# Fitting a nanobody to a Bacteroides lipocalin family protein

How can a binder cover oily side chains while satisfying the charges scattered among them? This site on a Bacteroides lipocalin family protein mixes both on its strands, beside a loop rich in acidic residues. The structures here are computed rather than measured, so every effect on binding is a prediction.

Target sequence: MRTIISIILFCLCCSINAQTNTTSSNLLVGTWTFTDNESEKADDCFTKYRFVFQQDNKCSYWHDIGRISTGKSNYHRLIFEGLYDYQNIKKEIIIYINGDKDDILKIIIIKLSNDILIISDEAGNQMNLHKEQ

Starting nanobody: EVQLVESGGGVVQPGGSLRLSCAASGFDIYPYYMSWVRQAPGKGPEWVSSISGNGKTTLYADSVKGRFTISRDNSKNTLYLQMNSLRPEDTALYYCARDHRVLGRRFFDVSSQGTLVTVSS

Backbone model:
Amino acid sequence: MRTIISIILFCLCCSINAQTNTTSSNLLVGTWTFTDNESEKADDCFTKYRFVFQQDNKCSYWHDIGRISTGKSNYHRLIFEGLYDYQNIKKEIIIYINGDKDDILKIIIIKLSNDILIISDEAGNQMNLHKEQ
Amino acid sequence: EVQLVESGGGVVQPGGSLRLSCAASGFDIYPYYMSWVRQAPGKGPEWVSSISGNGKTTLYADSVKGRFTISRDNSKNTLYLQMNSLRPEDTALYYCARDHRVLGRRFFDVSSQGTLVTVSS
């Protein structure tokens, strides 16, 4: 059955698939953030940029915004959600914004470890992200 | 409700000037890049200009550089576009948008309805 991996192979396929996913794609799965206190925005603002990559190939990107002077309230703004395709050999992440195959954000992986994710676009704009617990 | 409302459009002759305003309600524009976008009849949207939250960084499309000036007044929660030396090819529906960036890509998550600017003799 498709689902398959279904009843007969469910436990075994889950183990095999989980190990495969754990080995190849699990480093990316999680929440990655960078806080920019010298934002191009207002002088008294910080922005925490937050990528979330899920096991089921869903992803989202958020801006958490607050004021440096007060330390008050992070506004959690969803910027986009989508589906991602992690191309480990190419060191690329392809994000389909809202799952739309014609609306693509292509991300180049410069470095991926247990706690560091460095990404860029094709023009060389870069983000240095750390994994959140 | 989060809302952007623009004004200041109209009909002008070539070489004329217009000033567009965009007032925000339901949110502070202070922490955001804000942008002007235009759409000429029968064409897709064209980014015109952007300004950082503190106003220190301004960006312009090549087609308007030197003629248009973006500004903001955060105390009035308002974005402006001063358009000088207008040309017939500047004829478009102009709207403002809240601008979020991911690397080099812009996402406009709130936009106004638009105000028509017509430049014709």

Residues are numbered sequentially along each chain, not by an antibody scheme.

## Round 1: H100Y

H100, in the binder's third binding loop (CDR3), hydrogen bonds to target H63 and rests against H63 and I79. What's the binding verdict on H100Y?

Unfavorable: predicted binding weakens. No reliable pose emerges, but in this setting tyrosine may be unable to replace histidine's hydrogen bond.

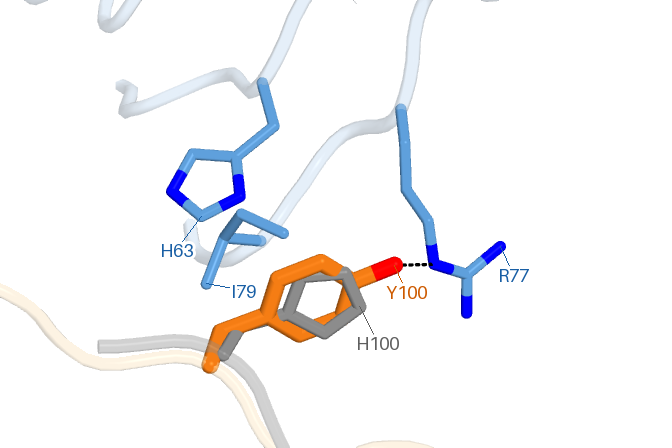
H100Y with target H63, R77 and I79, showing the old side chain in gray, the new in orange and the target's residues in blue. Each close-up shows one of several predicted models, with close polar atoms joined by dashes; the text follows the consensus of the predictions, so the two can differ.

## Round 2: L103W

L103 in CDR3 lies against target S120, D121, N125, Q126 and M127. Does L103W raise binding?

It doesn't; it lowers predicted binding. The placement becomes uncertain, perhaps because tryptophan is too bulky for leucine's space.

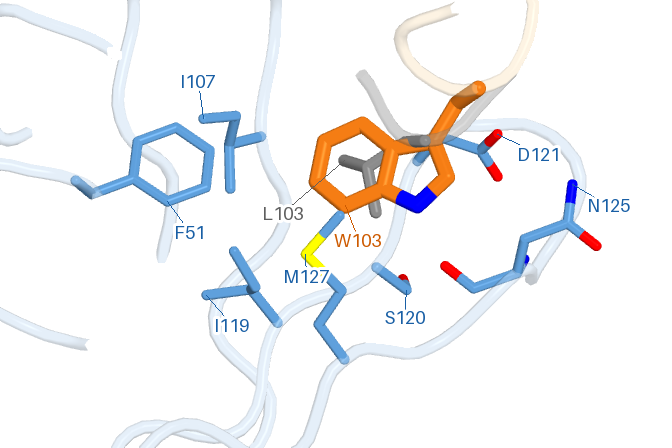
L103W with target residues including I119, S120, D121, N125 and M127.

## Round 3: R105H

The binder's R105 forms a salt bridge with target D103 and touches target L105. Does R105H reduce binding?

Yes, modelled binding falls, and no dependable pose remains. Histidine, shorter and mostly neutral, probably cannot sustain the salt bridge.

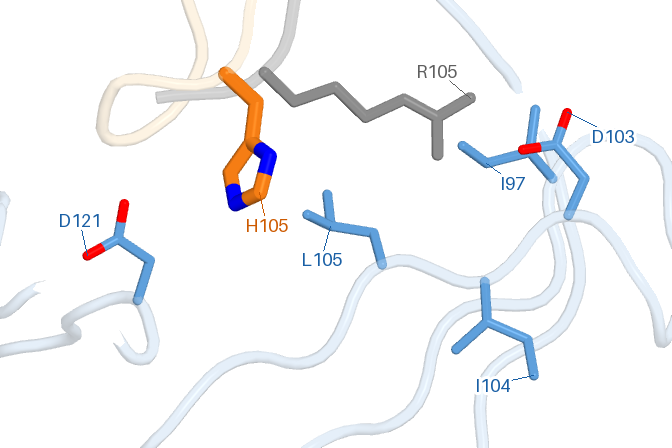
R105H with target I97, D103, I104, L105 and D121.

## Round 4: Y30W

Y30 in CDR1 sits against target A42, C45 and R67. If built, would the Y30W variant outbind the starting design?

Most likely, yes: predicted binding improves, making this the current lead. W30 keeps the same partners, and its broader ring may cover them better. In CDR2, S52 now touches target K41, and G53 gains a hydrogen bond to the K41 backbone as N54 loses one.

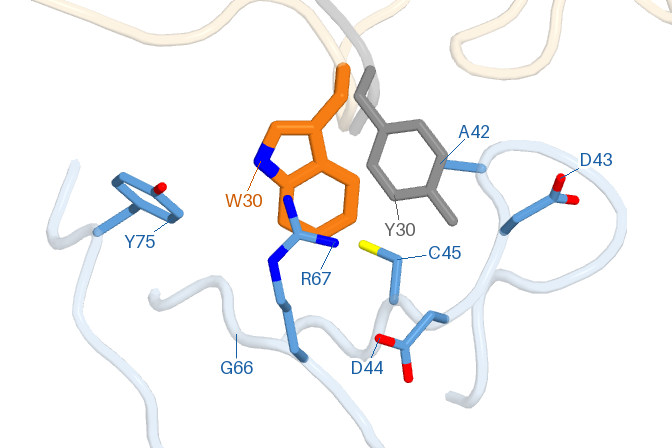
Y30W with target residues including A42, C45 and R67.

## Round 5: I29L, W30Y and G53S

Binder I29 has no steady contact, W30 covers target A42, C45 and R67, and G53 bonds backbone to backbone with target K41. What's the verdict on I29L, W30Y and G53S together?

Unfavorable: computed binding is far weaker, without a trustworthy pose. Giving up tryptophan may contribute, but the three effects cannot be separated.

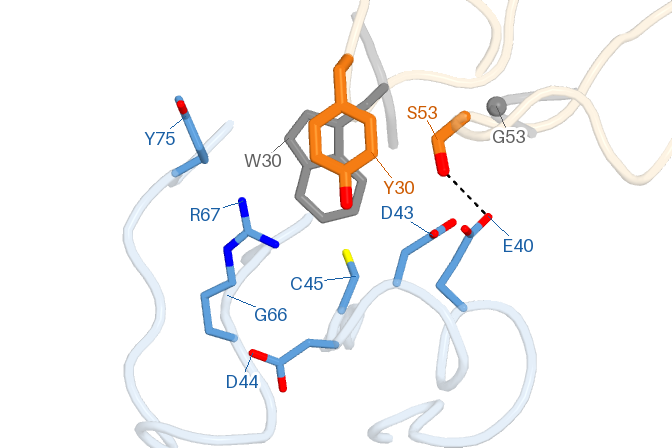
W30Y and G53S with target residues including E40, C45 and R67.

## Round 6: H100Y

With W30 in place, binder H100 still bonds to target H63 and touches H63 and I79. Does H100Y raise binding here?

It doesn't; predicted binding drops sharply. The pose is unresolved, again suggesting that these surroundings suit histidine's smaller, hydrogen-bonding ring.

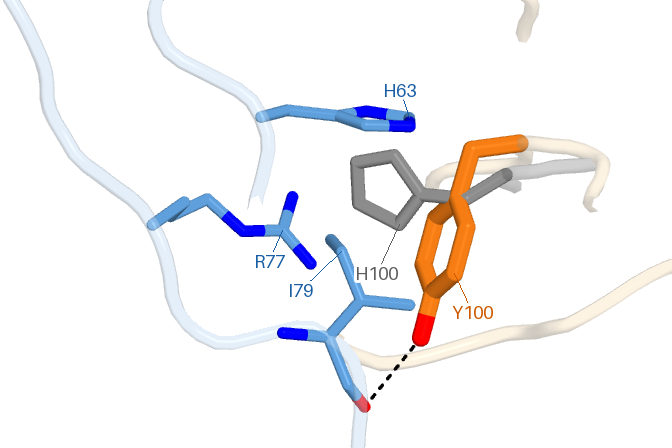
H100Y beside target H63, R77 and I79.

## Round 7: Y32P, L103V and R105Q

Binder Y32 touches target I65 and bonds to R77. Binder L103 covers the target patch around M127, while R105 engages target D103, L105 and the I104 backbone. Do Y32P, L103V and R105Q reduce binding?

Yes, by a large predicted margin, with no credible pose. Removing a ring, hydrophobic reach and a charge at once plausibly costs too much.

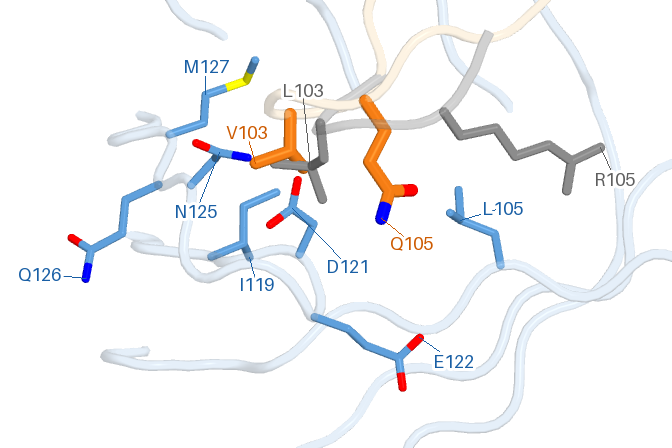
L103V and R105Q with target residues including L105, D121 and M127.

## Round 8: G26R

G26, at the start of CDR1, makes no lasting target contact. Would a G26R variant beat the current lead?

Probably not; they are predicted to be about even, so glycine stays. Arginine finds no steady partner either, which likely explains the tie.

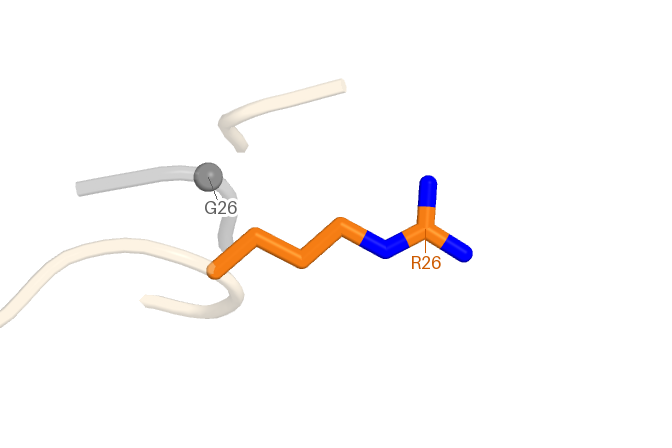
G26R, with no target residue near enough to draw.

## Round 9: V102A

V102 in CDR3 meets the target's aromatic Y61 and F80. What's the binding verdict on V102A?

Favorable: predicted binding strengthens, and A102 joins W30 in the current lead. Alanine keeps both contacts, and the backbone of binder R101 gains hydrogen bonds to target Y61 and H63, although R105 loses its bond to target I104. The smaller side chain may let the loop settle closer.

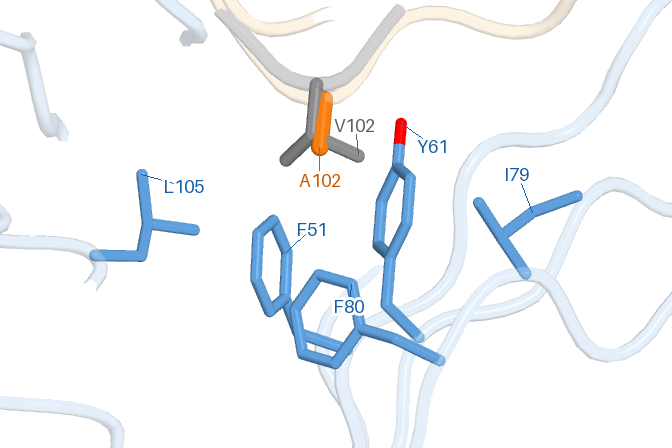
V102A with target F51, Y61, I79, F80 and L105.

## Round 10: W30Q, G53Q and R105K

Binder W30 covers target A42, C45 and R67, G53 bonds to target K41's backbone, and R105 pairs with target D103. Do W30Q, G53Q and R105K raise binding?

They don't; computed binding falls steeply, and placement is unreliable. Lost aromatic surface, crowding in CDR2 or lysine's shorter reach could each contribute.

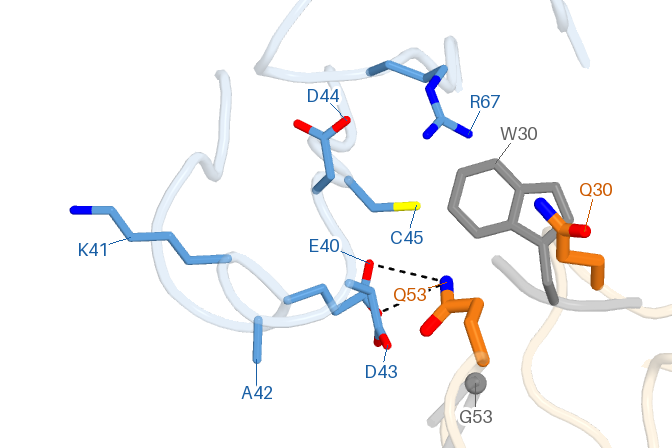
W30Q and G53Q with target residues including K41, A42, C45 and R67.

## Round 11: D109E

D109, late in CDR3, only grazes target R77. Does D109E reduce binding?

Yes, it reduces predicted binding. The longer glutamate forms a salt bridge with R77, but binder H100 loses both its hydrogen bond and its packing with target H63. That loss appears to outweigh the gain.

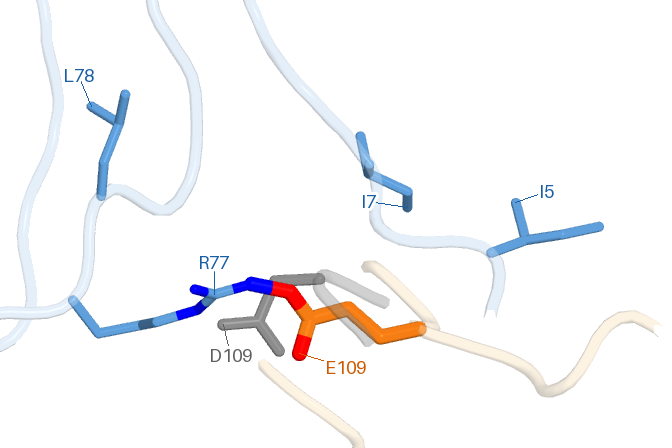
D109E with target I5, I7, R77 and L78.

## Round 12: R101Q

Binder R101 bonds through its backbone to target Y61 and H63. Would an R101Q variant outbind the current lead?

Probably not; it is predicted to fall short. Q101 merely brushes H63, A102 leaves target F80, and L103 trades target S120 and D121 for F51. Binder Y32 and R98 gain contact with target R77. These scattered shifts suggest that arginine helps position the loop.

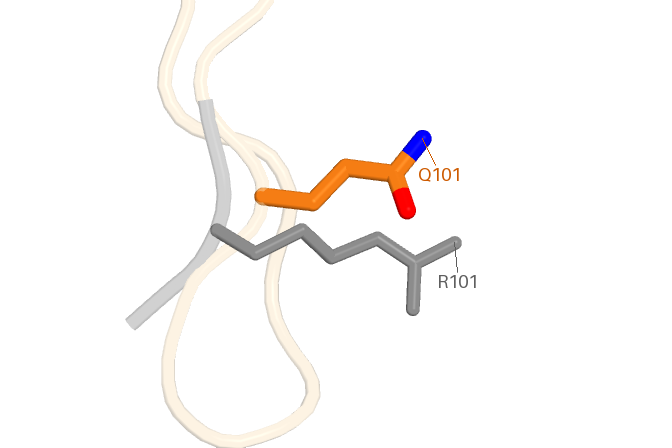
R101Q, with no target residue close enough to show.

## Round 13: R101Y, A102F and F107L

Binder R101 bonds to target Y61 and H63, A102 touches target Y61 and F80, and F107 rests on target I79, F80 and I97. What's the verdict on R101Y, A102F and F107L?

Unfavorable: modelled binding is much weaker, with no settled pose. Crowding at 102 would fit alanine's advantage over valine, but this round cannot isolate it.

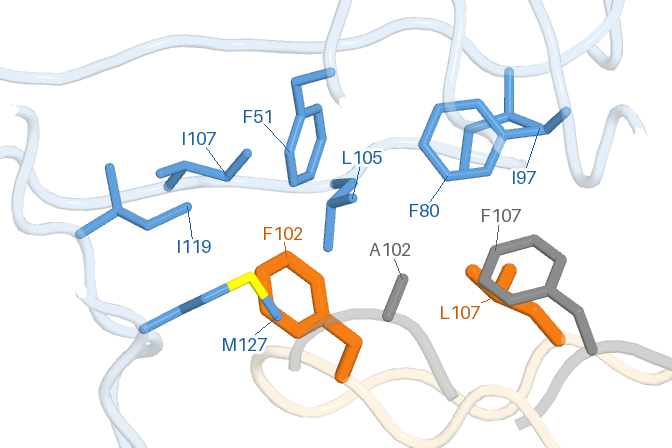
A102F and F107L with target residues including F51, F80, I97 and L105.

## Round 14: W30Y, K56G and H100Y

Binder W30 covers target A42, C45 and R67, K56 has no steady partner, and H100 contacts target H63, R77 and I79. Do W30Y, K56G and H100Y raise binding?

They don't; predicted binding is far lower and the pose uncertain. Both tyrosines have fared worse in single comparisons and may contribute, while K56G's effect is unknown.

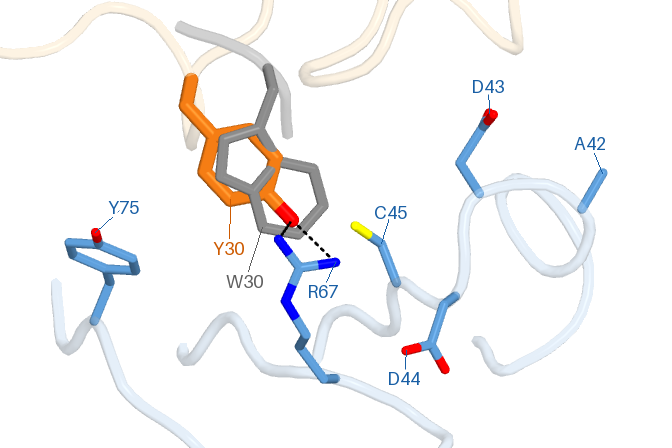
W30Y with target residues including A42, C45, R67 and Y75.

## Round 15: G53S, H100Y and D109E

Binder G53 bonds to target K41's backbone. H100 bonds to target H63 and touches it, R77 and I79, while binder D109 skims R77. Do G53S, H100Y and D109E reduce binding?

No, they increase predicted binding, and all three enter the current lead. S53 bonds to the backbone of target E40 and A42, Y100 lies against target H63, R77 and I79, and E109 forms a salt bridge with R77. Binder Y33 and N54 gain bonds to target E40, while some CDR2 contacts with target K41 and A42 disappear.

H100Y and D109E each lower predicted binding alone, so the substitutions seem interdependent. Perhaps tyrosine reaches H63 in a salt-bridged arrangement where histidine cannot, though G53S may matter as much.

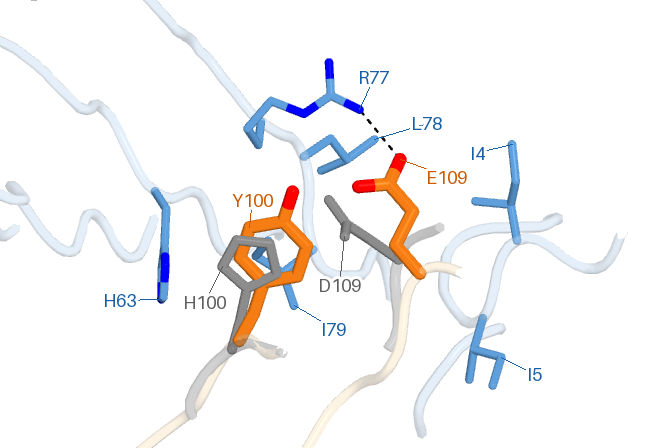
H100Y and D109E with target residues including H63, R77 and I79.

## Round 16: F107I

Binder F107 sits on the hydrophobic cluster of target I79, F80 and I97. If built, would F107I beat the current lead?

Probably not; its computed binding falls short. Isoleucine keeps I79 and F80 but misses I97, presumably lacking the ring's reach.

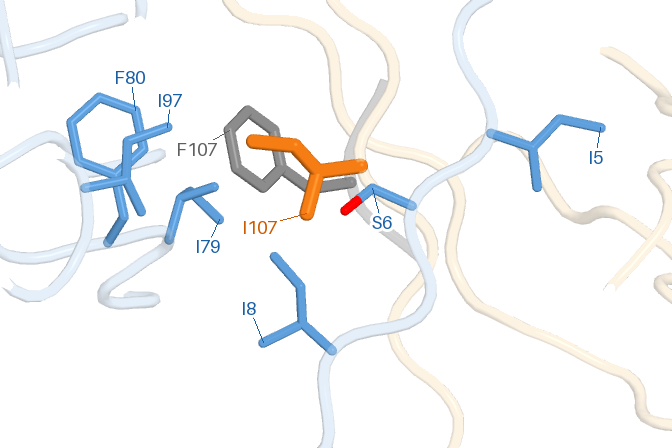
F107I with target residues including I79, F80 and I97.

## Round 17: W30Y, T58I and E109D

Binder W30 covers target A42, D44, C45 and R67, T58 has no stable contact, and E109 pairs with target R77. What's the verdict on W30Y, T58I and E109D?

Unfavorable: expected binding is far weaker, with no reliable pose. A smaller ring and a shorter acid may loosen separate anchors, though T58I could also contribute.

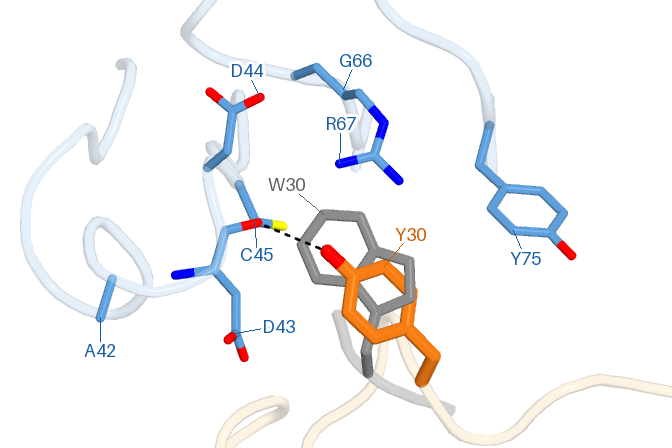
W30Y with target residues including A42, D44, C45 and R67.

## Round 18: N54S

N54 in CDR2 hydrogen bonds to the backbone of target S39, E40 and K41, and leans on the latter two. Does N54S raise binding?

It doesn't; predicted binding drops greatly. S54 touches only target D43. Binder S53 swaps its bonds to the target backbone for a hydrogen bond and packing with E40, and W30 loses target A42. Serine seems too short to support the network around asparagine's amide.

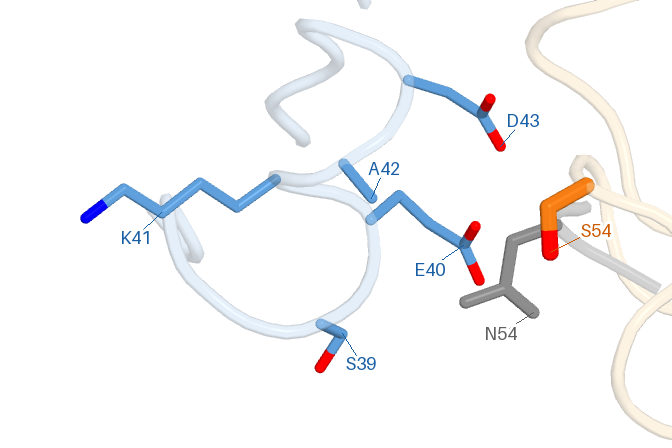
N54S with target S39, E40, K41, A42 and D43.

## The final design

The best design carries Y30W, G53S, H100Y, V102A and D109E. It is predicted to bind far better than the starting nanobody, with moderate confidence in the modelled interface.

Final sequence: EVQLVESGGGVVQPGGSLRLSCAASGFDIWPYYMSWVRQAPGKGPEWVSSISSNGKTTLYADSVKGRFTISRDNSKNTLYLQMNSLRPEDTALYYCARDYRALGRRFFEVSSQGTLVTVSS

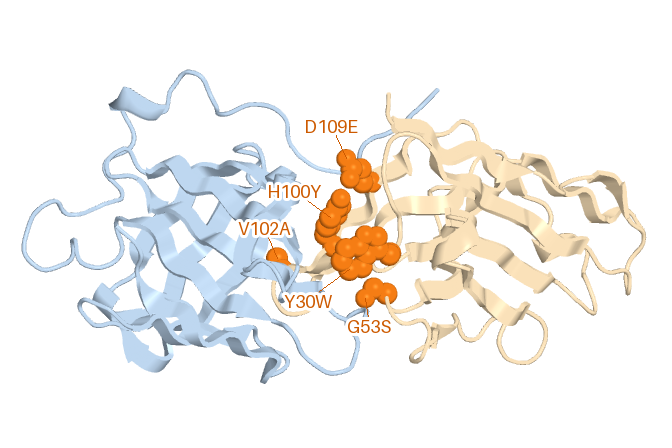
The final complex, with the target pale blue, the binder pale orange and the changed side chains as orange spheres.

## What this target wants from a binder

Along the target's acidic loop, the predictions favor a broad aromatic ring and hydrogen bonds to the backbone. Binder W30 covers target A42, D44, C45 and nearby R67, while binder S53 and N54 hold the target backbone from S39 to A42.

On the strands, they favor arginine at binder position 101, a small residue at 102 against target Y61, leucine at 103 beside target M127, and phenylalanine at 107 reaching target I97. Opposite charges complete the fit, with binder R105 meeting target D103 and binder E109 meeting target R77. Y100 and E109 are favored only as tested together with S53.

The predictions discourage enlarging binder L103, shrinking W30, N54 or F107, and replacing R101 or R105. They also caution against judging a substitution by its own contacts, since a new salt bridge can come at a neighbor's expense.